## The target and its site

Q: What is the target?
A: It is an MqsA family antitoxin of a type II toxin-antitoxin system, from a Chloroflexota bacterium; the sequence may be one domain of it. Antitoxins of this kind neutralise a partner toxin.

Target sequence: MDTQEEKMMSCSFCGGELEERLVQHEYRWEGKLFVFEDIPARVCRQCGEKYFDAKVVKAMERAVLCQLKPKRILQVPLFSYSEVAVA

Q: Where does the binder sit, and what does it look like?
A: The site combines target strands (His25 to Trp29, Arg42, Glu49 to Tyr51), a helix (Ala54 to Glu61) and loops that include Ser12, Phe13, Glu30 and Asp53. It mixes aromatic surface with charge. The binder is an 89-residue minibinder that meets it mainly through helices 1 and 2, with Lys69 on helix 3 reaching Ser12 and Phe13.

Starting sequence: SNSFFGFKENPTEEEKDFAYGHLYTLIFSLVGGDDEDANAILKALLDDGEIELTPEVFRKLNEALNELKREKRKYSAEEVYEILKKALS

Co-folded model of the target and the binder:
Amino acid sequence: MDTQEEKMMSCSFCGGELEERLVQHEYRWEGKLFVFEDIPARVCRQCGEKYFDAKVVKAMERAVLCQLKPKRILQVPLFSYSEVAVA
Amino acid sequence: SNSFFGFKENPTEEEKDFAYGHLYTLIFSLVGGDDEDANAILKALLDDGEIELTPEVFRKLNEALNELKREKRKYSAEEVYEILKKALS
């Protein structure tokens, strides 16, 4: 009758229902990886695509551009394919 | 039916905030999950161009982005920017 099409709550990629929750987001800038936790997002229940309000996007950008002090530094394993491609 | 993204003629700041985030998500996906590129595109189109995100601007951008999505490939930031700029001209 009306509400599904009018809410802008449907996923643009797959048409699935969006639900609000806190997510982790891997932010990429200048070849660097930043990890944000507890980011409010609308997440598609079907495909998992994450949608952020502008204020959230801008807050993440500000943290990166202004080099705000992170909660901690994560160590992330790095592999090259030649090292793992073993027949 | 004409409220396809929940906007009125004079959308609230909250509604504009939501619309911006929607465009960000589409661009982010199209450029391969690069936040720097997605932010740069939106800033160049809207902030630097002094273009307000009205329902009409949103409709034009959203239509162009959905067309790119149908190609089921990734795009360079320059490709996306030029296509969106053209959609607004």
């Amino acid at each position: 009758m009306d509400t599904q099409e009018e809410k802008m709550m449907s996923c643009s990629f797959c048409g699935g229902e969006l639900e609000e929750r806190l997510v982790q987001h891997e932010y990429r800038w200048e070849g660097k990886l930043f990890v944000f936790e507890d980011i409010p997002a609308r997440v598609c229940r079907q495909c998992g695509e994450k949608y952020f309000d502008a204020k959230v996007v801008k807050a993440m950008e500000r943290a990166v551009l202004c080099q705000l002090k992170p909660k901690r530094i994560l160590q992330v394993p790095l592999f090259s394919y030649s090292e793992v491609a073993v027949a | 039916s004409n409220s396809f993204f929940g906007f009125k003629e004079n959308p609230t700041e909250e509604e504009k905030d939501f619309a911006y985030g929607h465009l960000y998500t589409l661009i982010f996906s199209l450029v391969g999950g690069d936040d720097e590129d997605a932010n740069a595109i939106l800033k160049a189109l809207l902030d630097d161009g002094e273009i307000e995100l009205t329902p009409e601007v949103f409709r034009k951008l959203n239509e162009a982005l959905n067309e790119l999505k149908r190609e089921k490939r990734k795009y360079s930031a320059e490709e996306v920017y030029e296509i969106l700029k053209k959609a607004l001209s």

Q: How far can the results be trusted?
A: Every structure and outcome here is computed, not measured, so real binding may turn out differently.

## Round 1: positions 20, 26 and 36

Q: What happens when the starting design takes Tyr20His/Leu26Asn/Glu36Thr?
A: The trio is predicted to diminish binding, so the starting design remains the current lead. Tyr20 lies against target Ala54 and Lys58, but His20 only grazes Ala54. Leu26 gives up Phe13. Glu36 hydrogen-bonds to Arg28 and Glu30; Thr36 merely touches Tyr27, Trp29, Glu61 and Leu65. Lost nonpolar and polar contacts may both contribute, and the whole pose shifts, so no single mutation can be blamed.

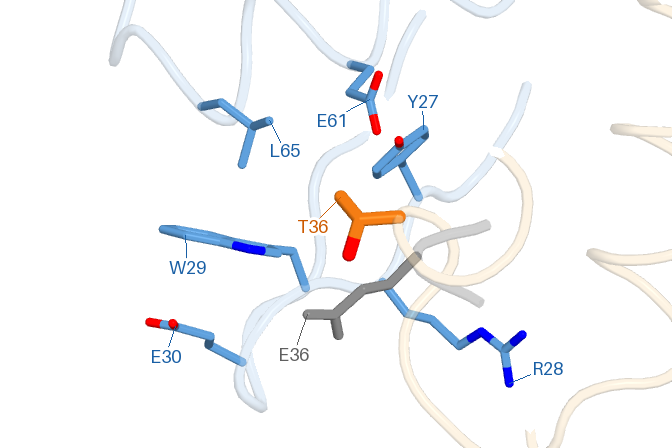
Close-up of Glu36Thr, with the old side chain gray, the new one orange and target residues including Arg28, Trp29 and Glu30 blue. The close-ups each come from a single predicted structure, whose polar contacts are dashed; the description keeps to bonds found in a majority of the models.

## Round 2: positions 28 and 35

Q: How does the current lead respond to Phe28His/Asp35Leu, both on its helical face near target His25?
A: It scores far below the lead and is not carried forward. Phe28 touches His25, while Asp35 hydrogen-bonds to His25 and to the backbone of Arg28. The mutant has no reliably predicted placement, so its new contacts cannot be read. One likely factor is that leucine's nonpolar side chain cannot replace aspartate's hydrogen bonds, though the two mutations are not separated.

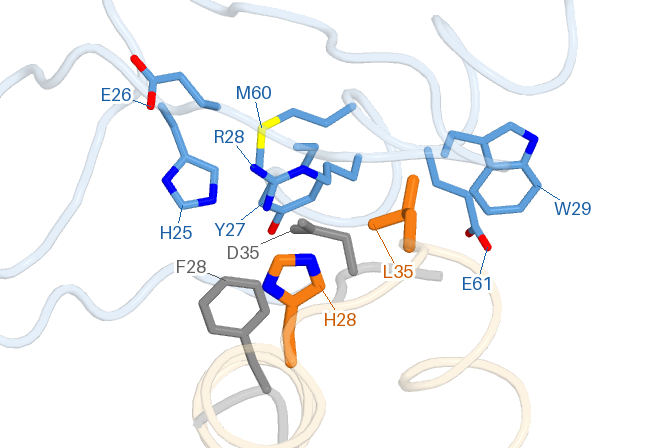
Close-up of Asp35Leu and Phe28His, with target residues including His25, Tyr27 and Arg28.

## Round 3: positions 5 and 36

Q: What does Phe5Trp/Glu36Asp do, pairing a loop change with a shorter acid on helix 2?
A: The pair is inferior by the score, and the lead stays as it is. Phe5 rests on target Met8, whereas Trp5 just brushes Ser10. Asp36 keeps the hydrogen bonds to Arg28 and Glu30 and the contact with Trp29, but no longer lies against Glu30. Aspartate's shorter reach may matter, as may the lost Met8 contact; the round cannot tell them apart.

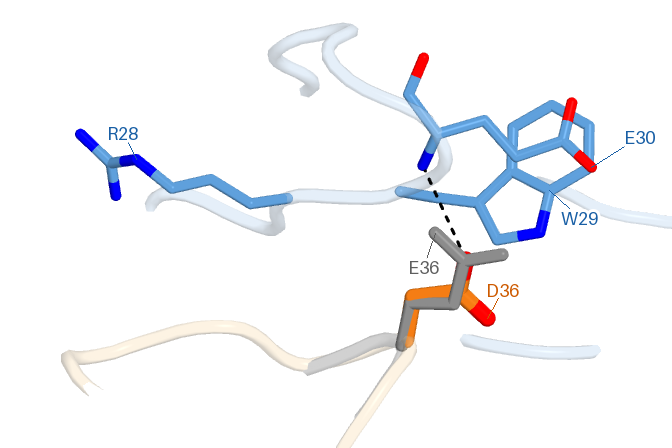
Close-up of Glu36Asp, with target residues Arg28, Trp29 and Glu30.

## Round 4: positions 3 and 69

Q: Does Ser3Asn/Lys69Leu change the outcome, given that only Lys69 has steady target contacts?
A: The pair is predicted to be neutral, and the lead is kept. Lys69 hydrogen-bonds to the backbone of target Ser12 and touches Phe13. Leu69 drops the hydrogen bond but still covers Phe13, a natural match between nonpolar side chains that may offset the loss.

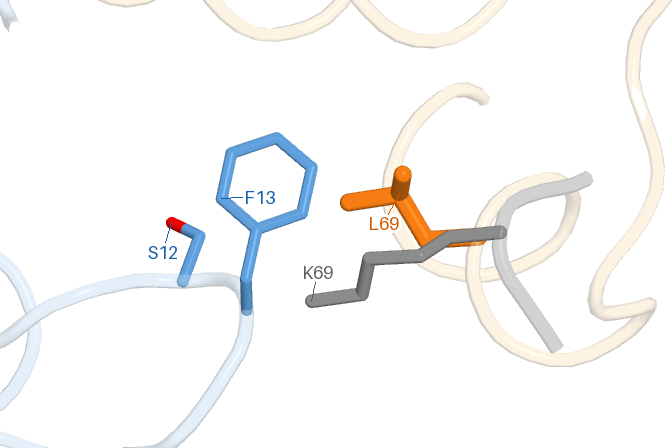
Close-up of Lys69Leu, with target residues Ser12 and Phe13.

## Round 5: positions 6, 28 and 66

Q: What follows from Gly6Ala/Phe28Leu/Asn66Thr?
A: This design is predicted to bind more tightly, and it becomes the current lead. The contacts do not readily explain why. Leu28 touches target His25 less than Phe28 does, Ala6 makes no steady contact, and Thr66 loses Asn66's faint touch on Ser12. Elsewhere, Asp35 gains a backbone hydrogen bond with Arg28, while Phe18 loses Met8 and Tyr20 loses Lys58. The credit belongs to the set.

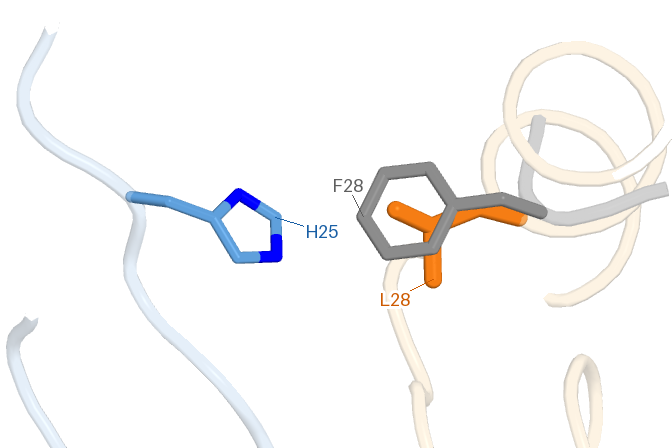
Close-up of Phe28Leu, with target residue His25.

## Round 6: position 36

Q: What does Glu36Pro do on its own?
A: It is predicted to be strongly deleterious, and the lead is unchanged. Glu36 shares a backbone hydrogen bond with target Arg28, and its side chain hydrogen-bonds to the backbone of Glu30. Pro36 has neither, though it touches Tyr27 and Trp29. Asp34 picks up contacts with Arg28, Trp29 and Glu30, while Asn39 loses its hydrogen bond to Tyr27. Proline's side chain cannot hydrogen-bond, which probably contributes to the drop.

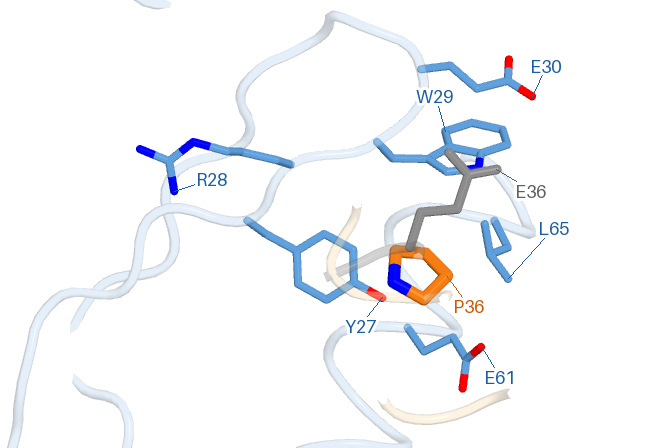
Close-up of Glu36Pro, with target residues including Tyr27, Arg28, Trp29 and Glu30.

## Round 7: position 8

Q: Does Lys8Leu, a single loop mutation, matter?
A: It scores level with the current lead, which is retained. Lys8 only grazes target Glu6, and Leu8 has no steady contact at all. With so little interface at stake, a flat result is unsurprising, even though lysine's charge opposite Glu6 looks favorable on paper.

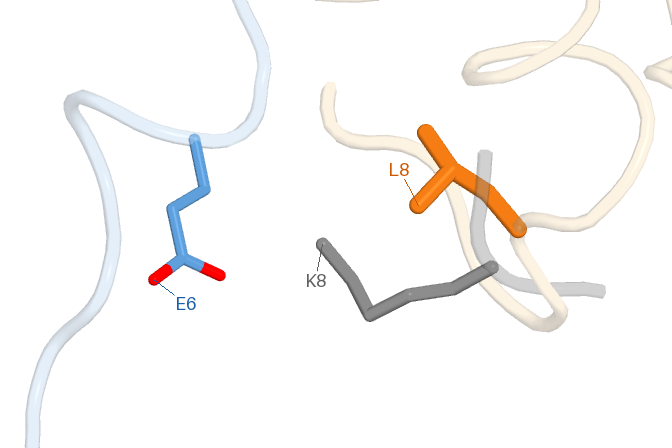
Close-up of Lys8Leu, with target residue Glu6.

## Round 8: position 25

Q: What does Thr25Tyr do in the middle of helix 1?
A: It is predicted to bind much more weakly, so the lead stands. Thr25 touches target Glu49 and Tyr51 and hydrogen-bonds to the backbone of Lys50. Tyr25 gains wider contact, from Glu49 through Phe52, but loses that hydrogen bond, and neighboring Leu26 and Ser29 both lose Phe13. The likeliest reading is that tyrosine is too bulky here.

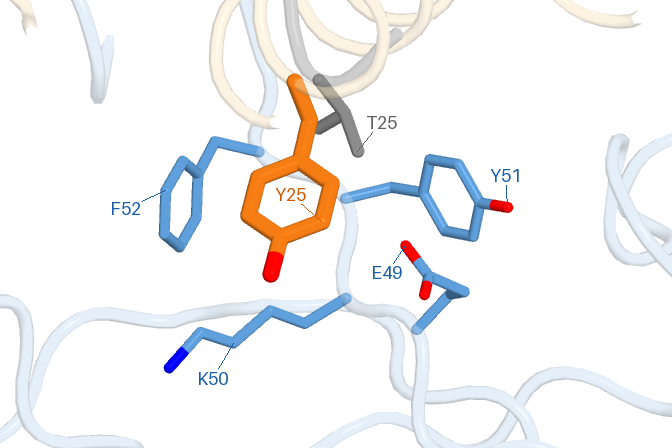
Close-up of Thr25Tyr, with target residues Glu49, Lys50, Tyr51 and Phe52.

## Round 9: positions 22, 25 and 35

Q: How does His22Gln/Thr25Asn/Asp35Glu fare, with each new side chain still polar?
A: It scores far below the lead and is set aside. Gln22 keeps the contacts of His22 with target Ser12 and Tyr51. Asn25 keeps the hydrogen bond to the Lys50 backbone and adds one to Glu49. Glu35 keeps every listed contact with His25, Tyr27 and Arg28. Asp17 loses a hydrogen bond to the Ala54 backbone and Ser29 loses Phe13, but these changes hardly explain so large a drop.

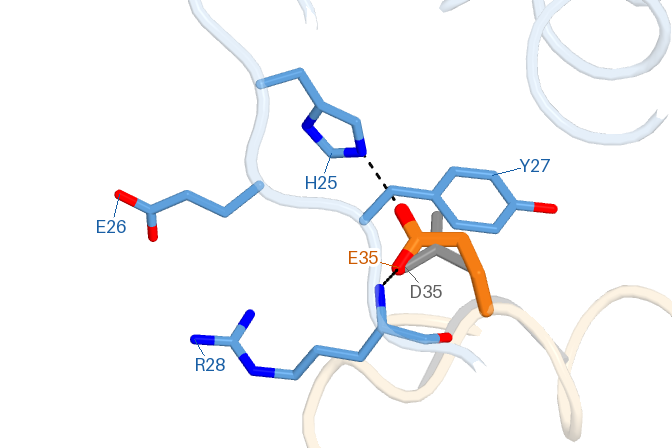
Close-up of Asp35Glu, with target residues His25, Glu26, Tyr27 and Arg28.

## Round 10: positions 2, 25 and 36

Q: What is the effect of Asn2Lys/Thr25Ser/Glu36Arg, which reverses the charge at position 36?
A: The combination is predicted to be neutral, leaving the lead in place. Arg36 keeps the backbone hydrogen bond with target Arg28 and the contact with Trp29, and swaps a like-charge approach to Glu30 for a salt bridge. Ser25 hydrogen-bonds to the Phe52 backbone instead of that of Lys50. Lys2 only skims Glu5. Asp17 loses contacts with Asp53 and Ala54, so gains and losses may cancel.

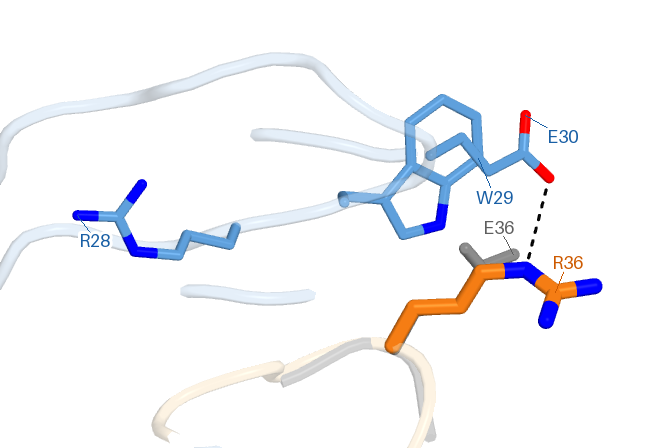
Close-up of Glu36Arg, with target residues Arg28, Trp29 and Glu30.

## Round 11: position 20

Q: Can an acid stand in for the aromatic ring, as in Tyr20Asp?
A: The mutation is predicted to diminish binding and is not kept. Both Tyr20 and Asp20 touch target Ala54, so the contact list shows little difference at this position. Aspartate is smaller and charged, and probably offers less nonpolar surface to the alanine.

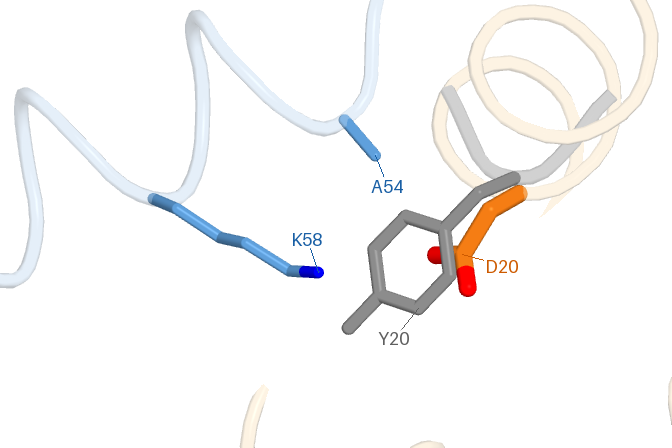
Close-up of Tyr20Asp, with target residues Ala54 and Lys58.

## Round 12: position 25

Q: What does Thr25Ser do alone?
A: It is superior by the score and becomes the current lead. Ser25 leaves target Glu49 but stays on Tyr51, and its side-chain hydrogen bond moves from the Lys50 backbone to that of Phe52. Leu26 also reaches Tyr51, while Ser3 and Phe18 touch Met8. Serine is smaller yet keeps a hydroxyl, which may suit this tight, polar spot.

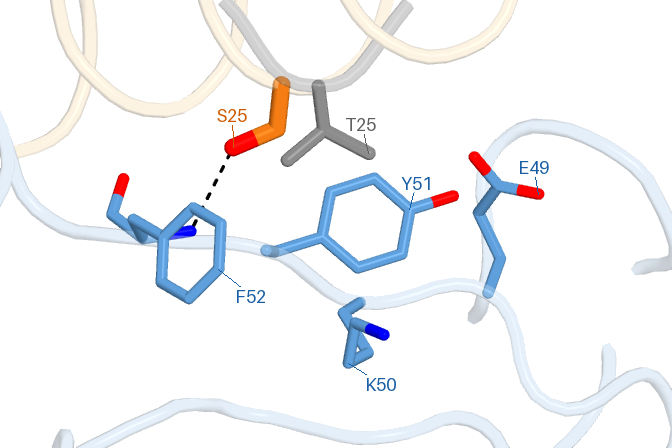
Close-up of Thr25Ser, with target residues Glu49, Lys50, Tyr51 and Phe52.

## Round 13: positions 37, 39 and 43

Q: What does Asp37Glu/Asn39Leu/Lys43Arg do along helix 2?
A: No real change is predicted, and the lead carries on. Asn39 hydrogen-bonds to target Tyr27, while Leu39 lies against Val57 and Glu61 instead. Arg43 preserves the salt bridge that Lys43 makes with Glu61, as its matching positive charge would suggest. Position 37 has no steady contact either way.

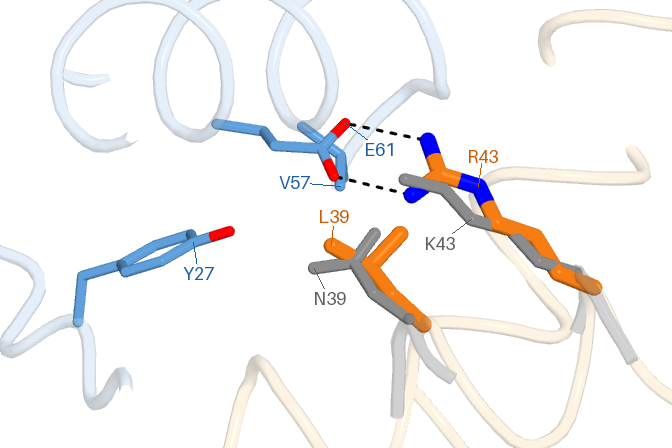
Close-up of Asn39Leu and Lys43Arg, with target residues Tyr27, Val57 and Glu61.

## Round 14: positions 18, 24 and 65

Q: How does the lead take Phe18Arg/Tyr24Thr/Leu65His?
A: Badly: the trio is predicted to be strongly deleterious, and the lead is unchanged. Phe18 sits on target Met8 and Arg42. Arg18 touches Met9 and forms a salt bridge with Asp53, but brings its positive charge close to Arg42, a plausible source of repulsion. Thr24 still touches Val57, and His65 gains Phe13. The shares of the three remain unknown.

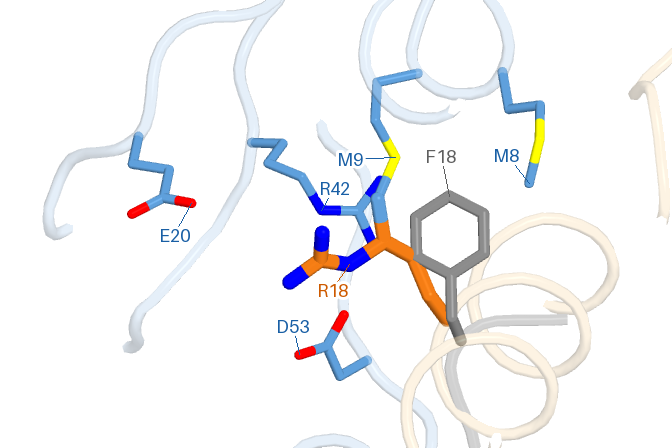
Close-up of Phe18Arg, with target residues including Met8, Met9, Arg42 and Asp53.

## Round 15: positions 6 and 72

Q: Does Ala6Gly/Lys72Gly, at two loop positions, alter the prediction?
A: The score barely moves, and the lead is retained. Neither position has a steady target contact before or after, which fits the flat result.

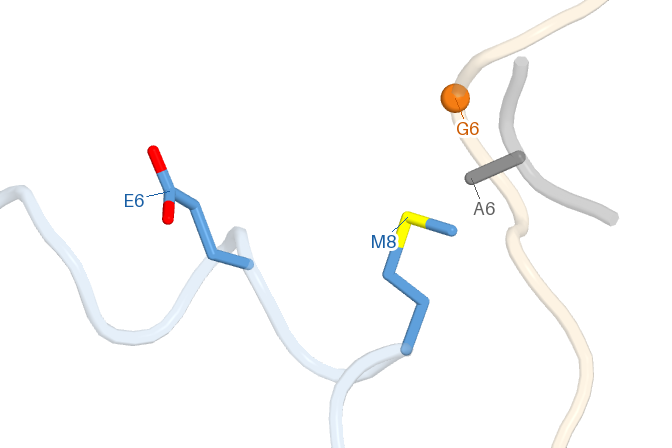
Close-up of Ala6Gly, with target residues Glu6 and Met8.

## Round 16: positions 35 and 66

Q: What does Asp35Glu/Thr66Glu do?
A: It scores far below the current lead and goes no further. Glu35 again shows the same listed contacts as Asp35, with target His25, Tyr27 and Arg28. Glu66 rests on Ser12, which Thr66 scarcely reaches. Next door, Glu36 loses its backbone hydrogen bond with Arg28. Glutamate's extra length at position 35 may disturb this region, but the pairing leaves that open.

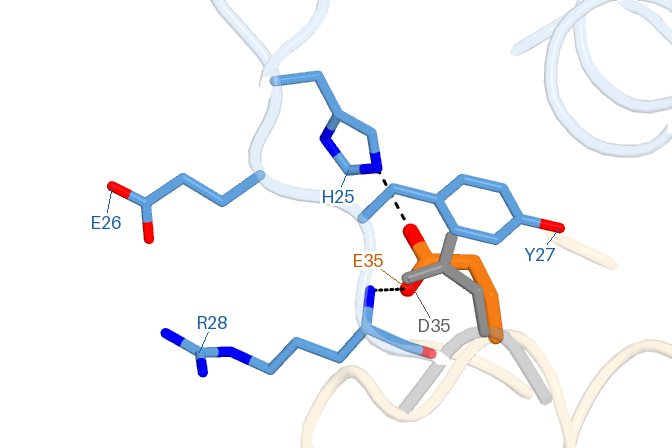
Close-up of Asp35Glu, with target residues His25, Glu26, Tyr27 and Arg28.

## Round 17: positions 65 and 69

Q: What does Leu65Val/Lys69Ile do on helix 3?
A: The pair is predicted to boost binding and becomes the current lead. Lys69 touches target Phe13 and forms a salt bridge with Glu49; Ile69 gives up the salt bridge and lies on Ser12 and Phe13. Val65, like Leu65, has no steady contact. A nonpolar side chain suits Phe13, but Leu69 is neutral in its own earlier pairing, so that cannot be the whole story.

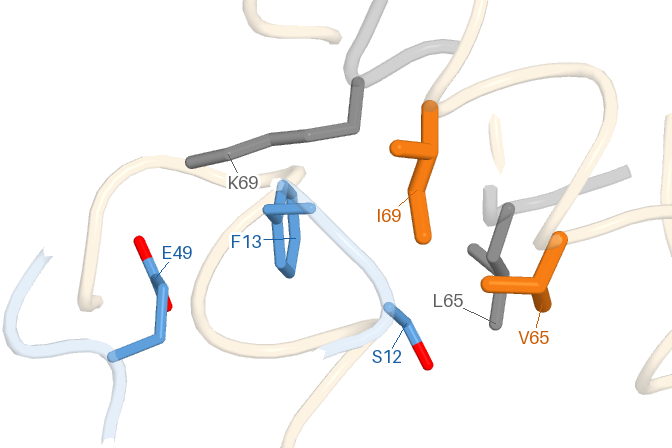
Close-up of Lys69Ile and Leu65Val, with target residues Ser12, Phe13 and Glu49.

## The final design

Q: Which design ends up best?
A: The lead from Round 17 does, and it scores far above the starting design. It carries Gly6Ala, Thr25Ser, Phe28Leu, Leu65Val, Asn66Thr and Lys69Ile.

Final sequence: SNSFFAFKENPTEEEKDFAYGHLYSLILSLVGGDDEDANAILKALLDDGEIELTPEVFRKLNEAVTELIREKRKYSAEEVYEILKKALS

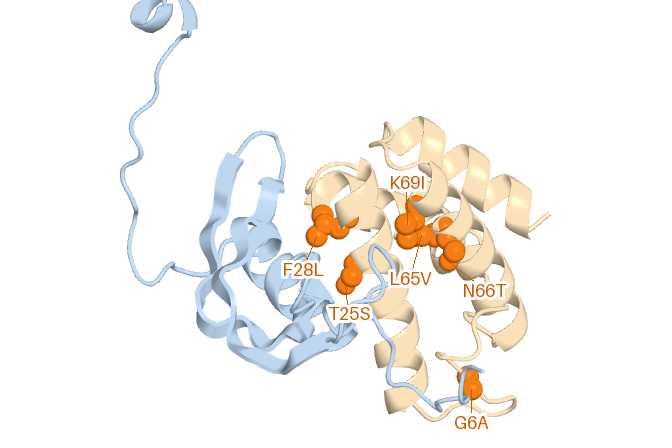
The whole final complex, with the target pale blue, the binder pale orange and the side chains that differ from the start shown as orange spheres.

## What this target wants from a binder

Q: Which positions carry the interface, and what does each need?
A: The predictions favor a small hydroxyl side chain at position 25, facing target Tyr51 and Phe52: serine beats threonine and tyrosine is much worse, each tested alone. At 36, they favor a residue that keeps the hydrogen bonds to Arg28 and Glu30. Position 35 appears to want aspartate, since every set that replaces it falls far behind, though never in isolation. Tyrosine is preferred to aspartate at 20, beside Ala54, and an aromatic at 18 looks sensible near Met9 and Arg42. At 69, a nonpolar side chain against Phe13 is tolerated or better, depending on its partners.

Q: What is best avoided?
A: The predictions argue against proline at 36 and bulk at 25. They also advise caution with positive charge near Arg42 and with lengthening the acid at 35, where the evidence comes only from combined mutations. Loop position 8 has little influence, so effort is better spent on the helices.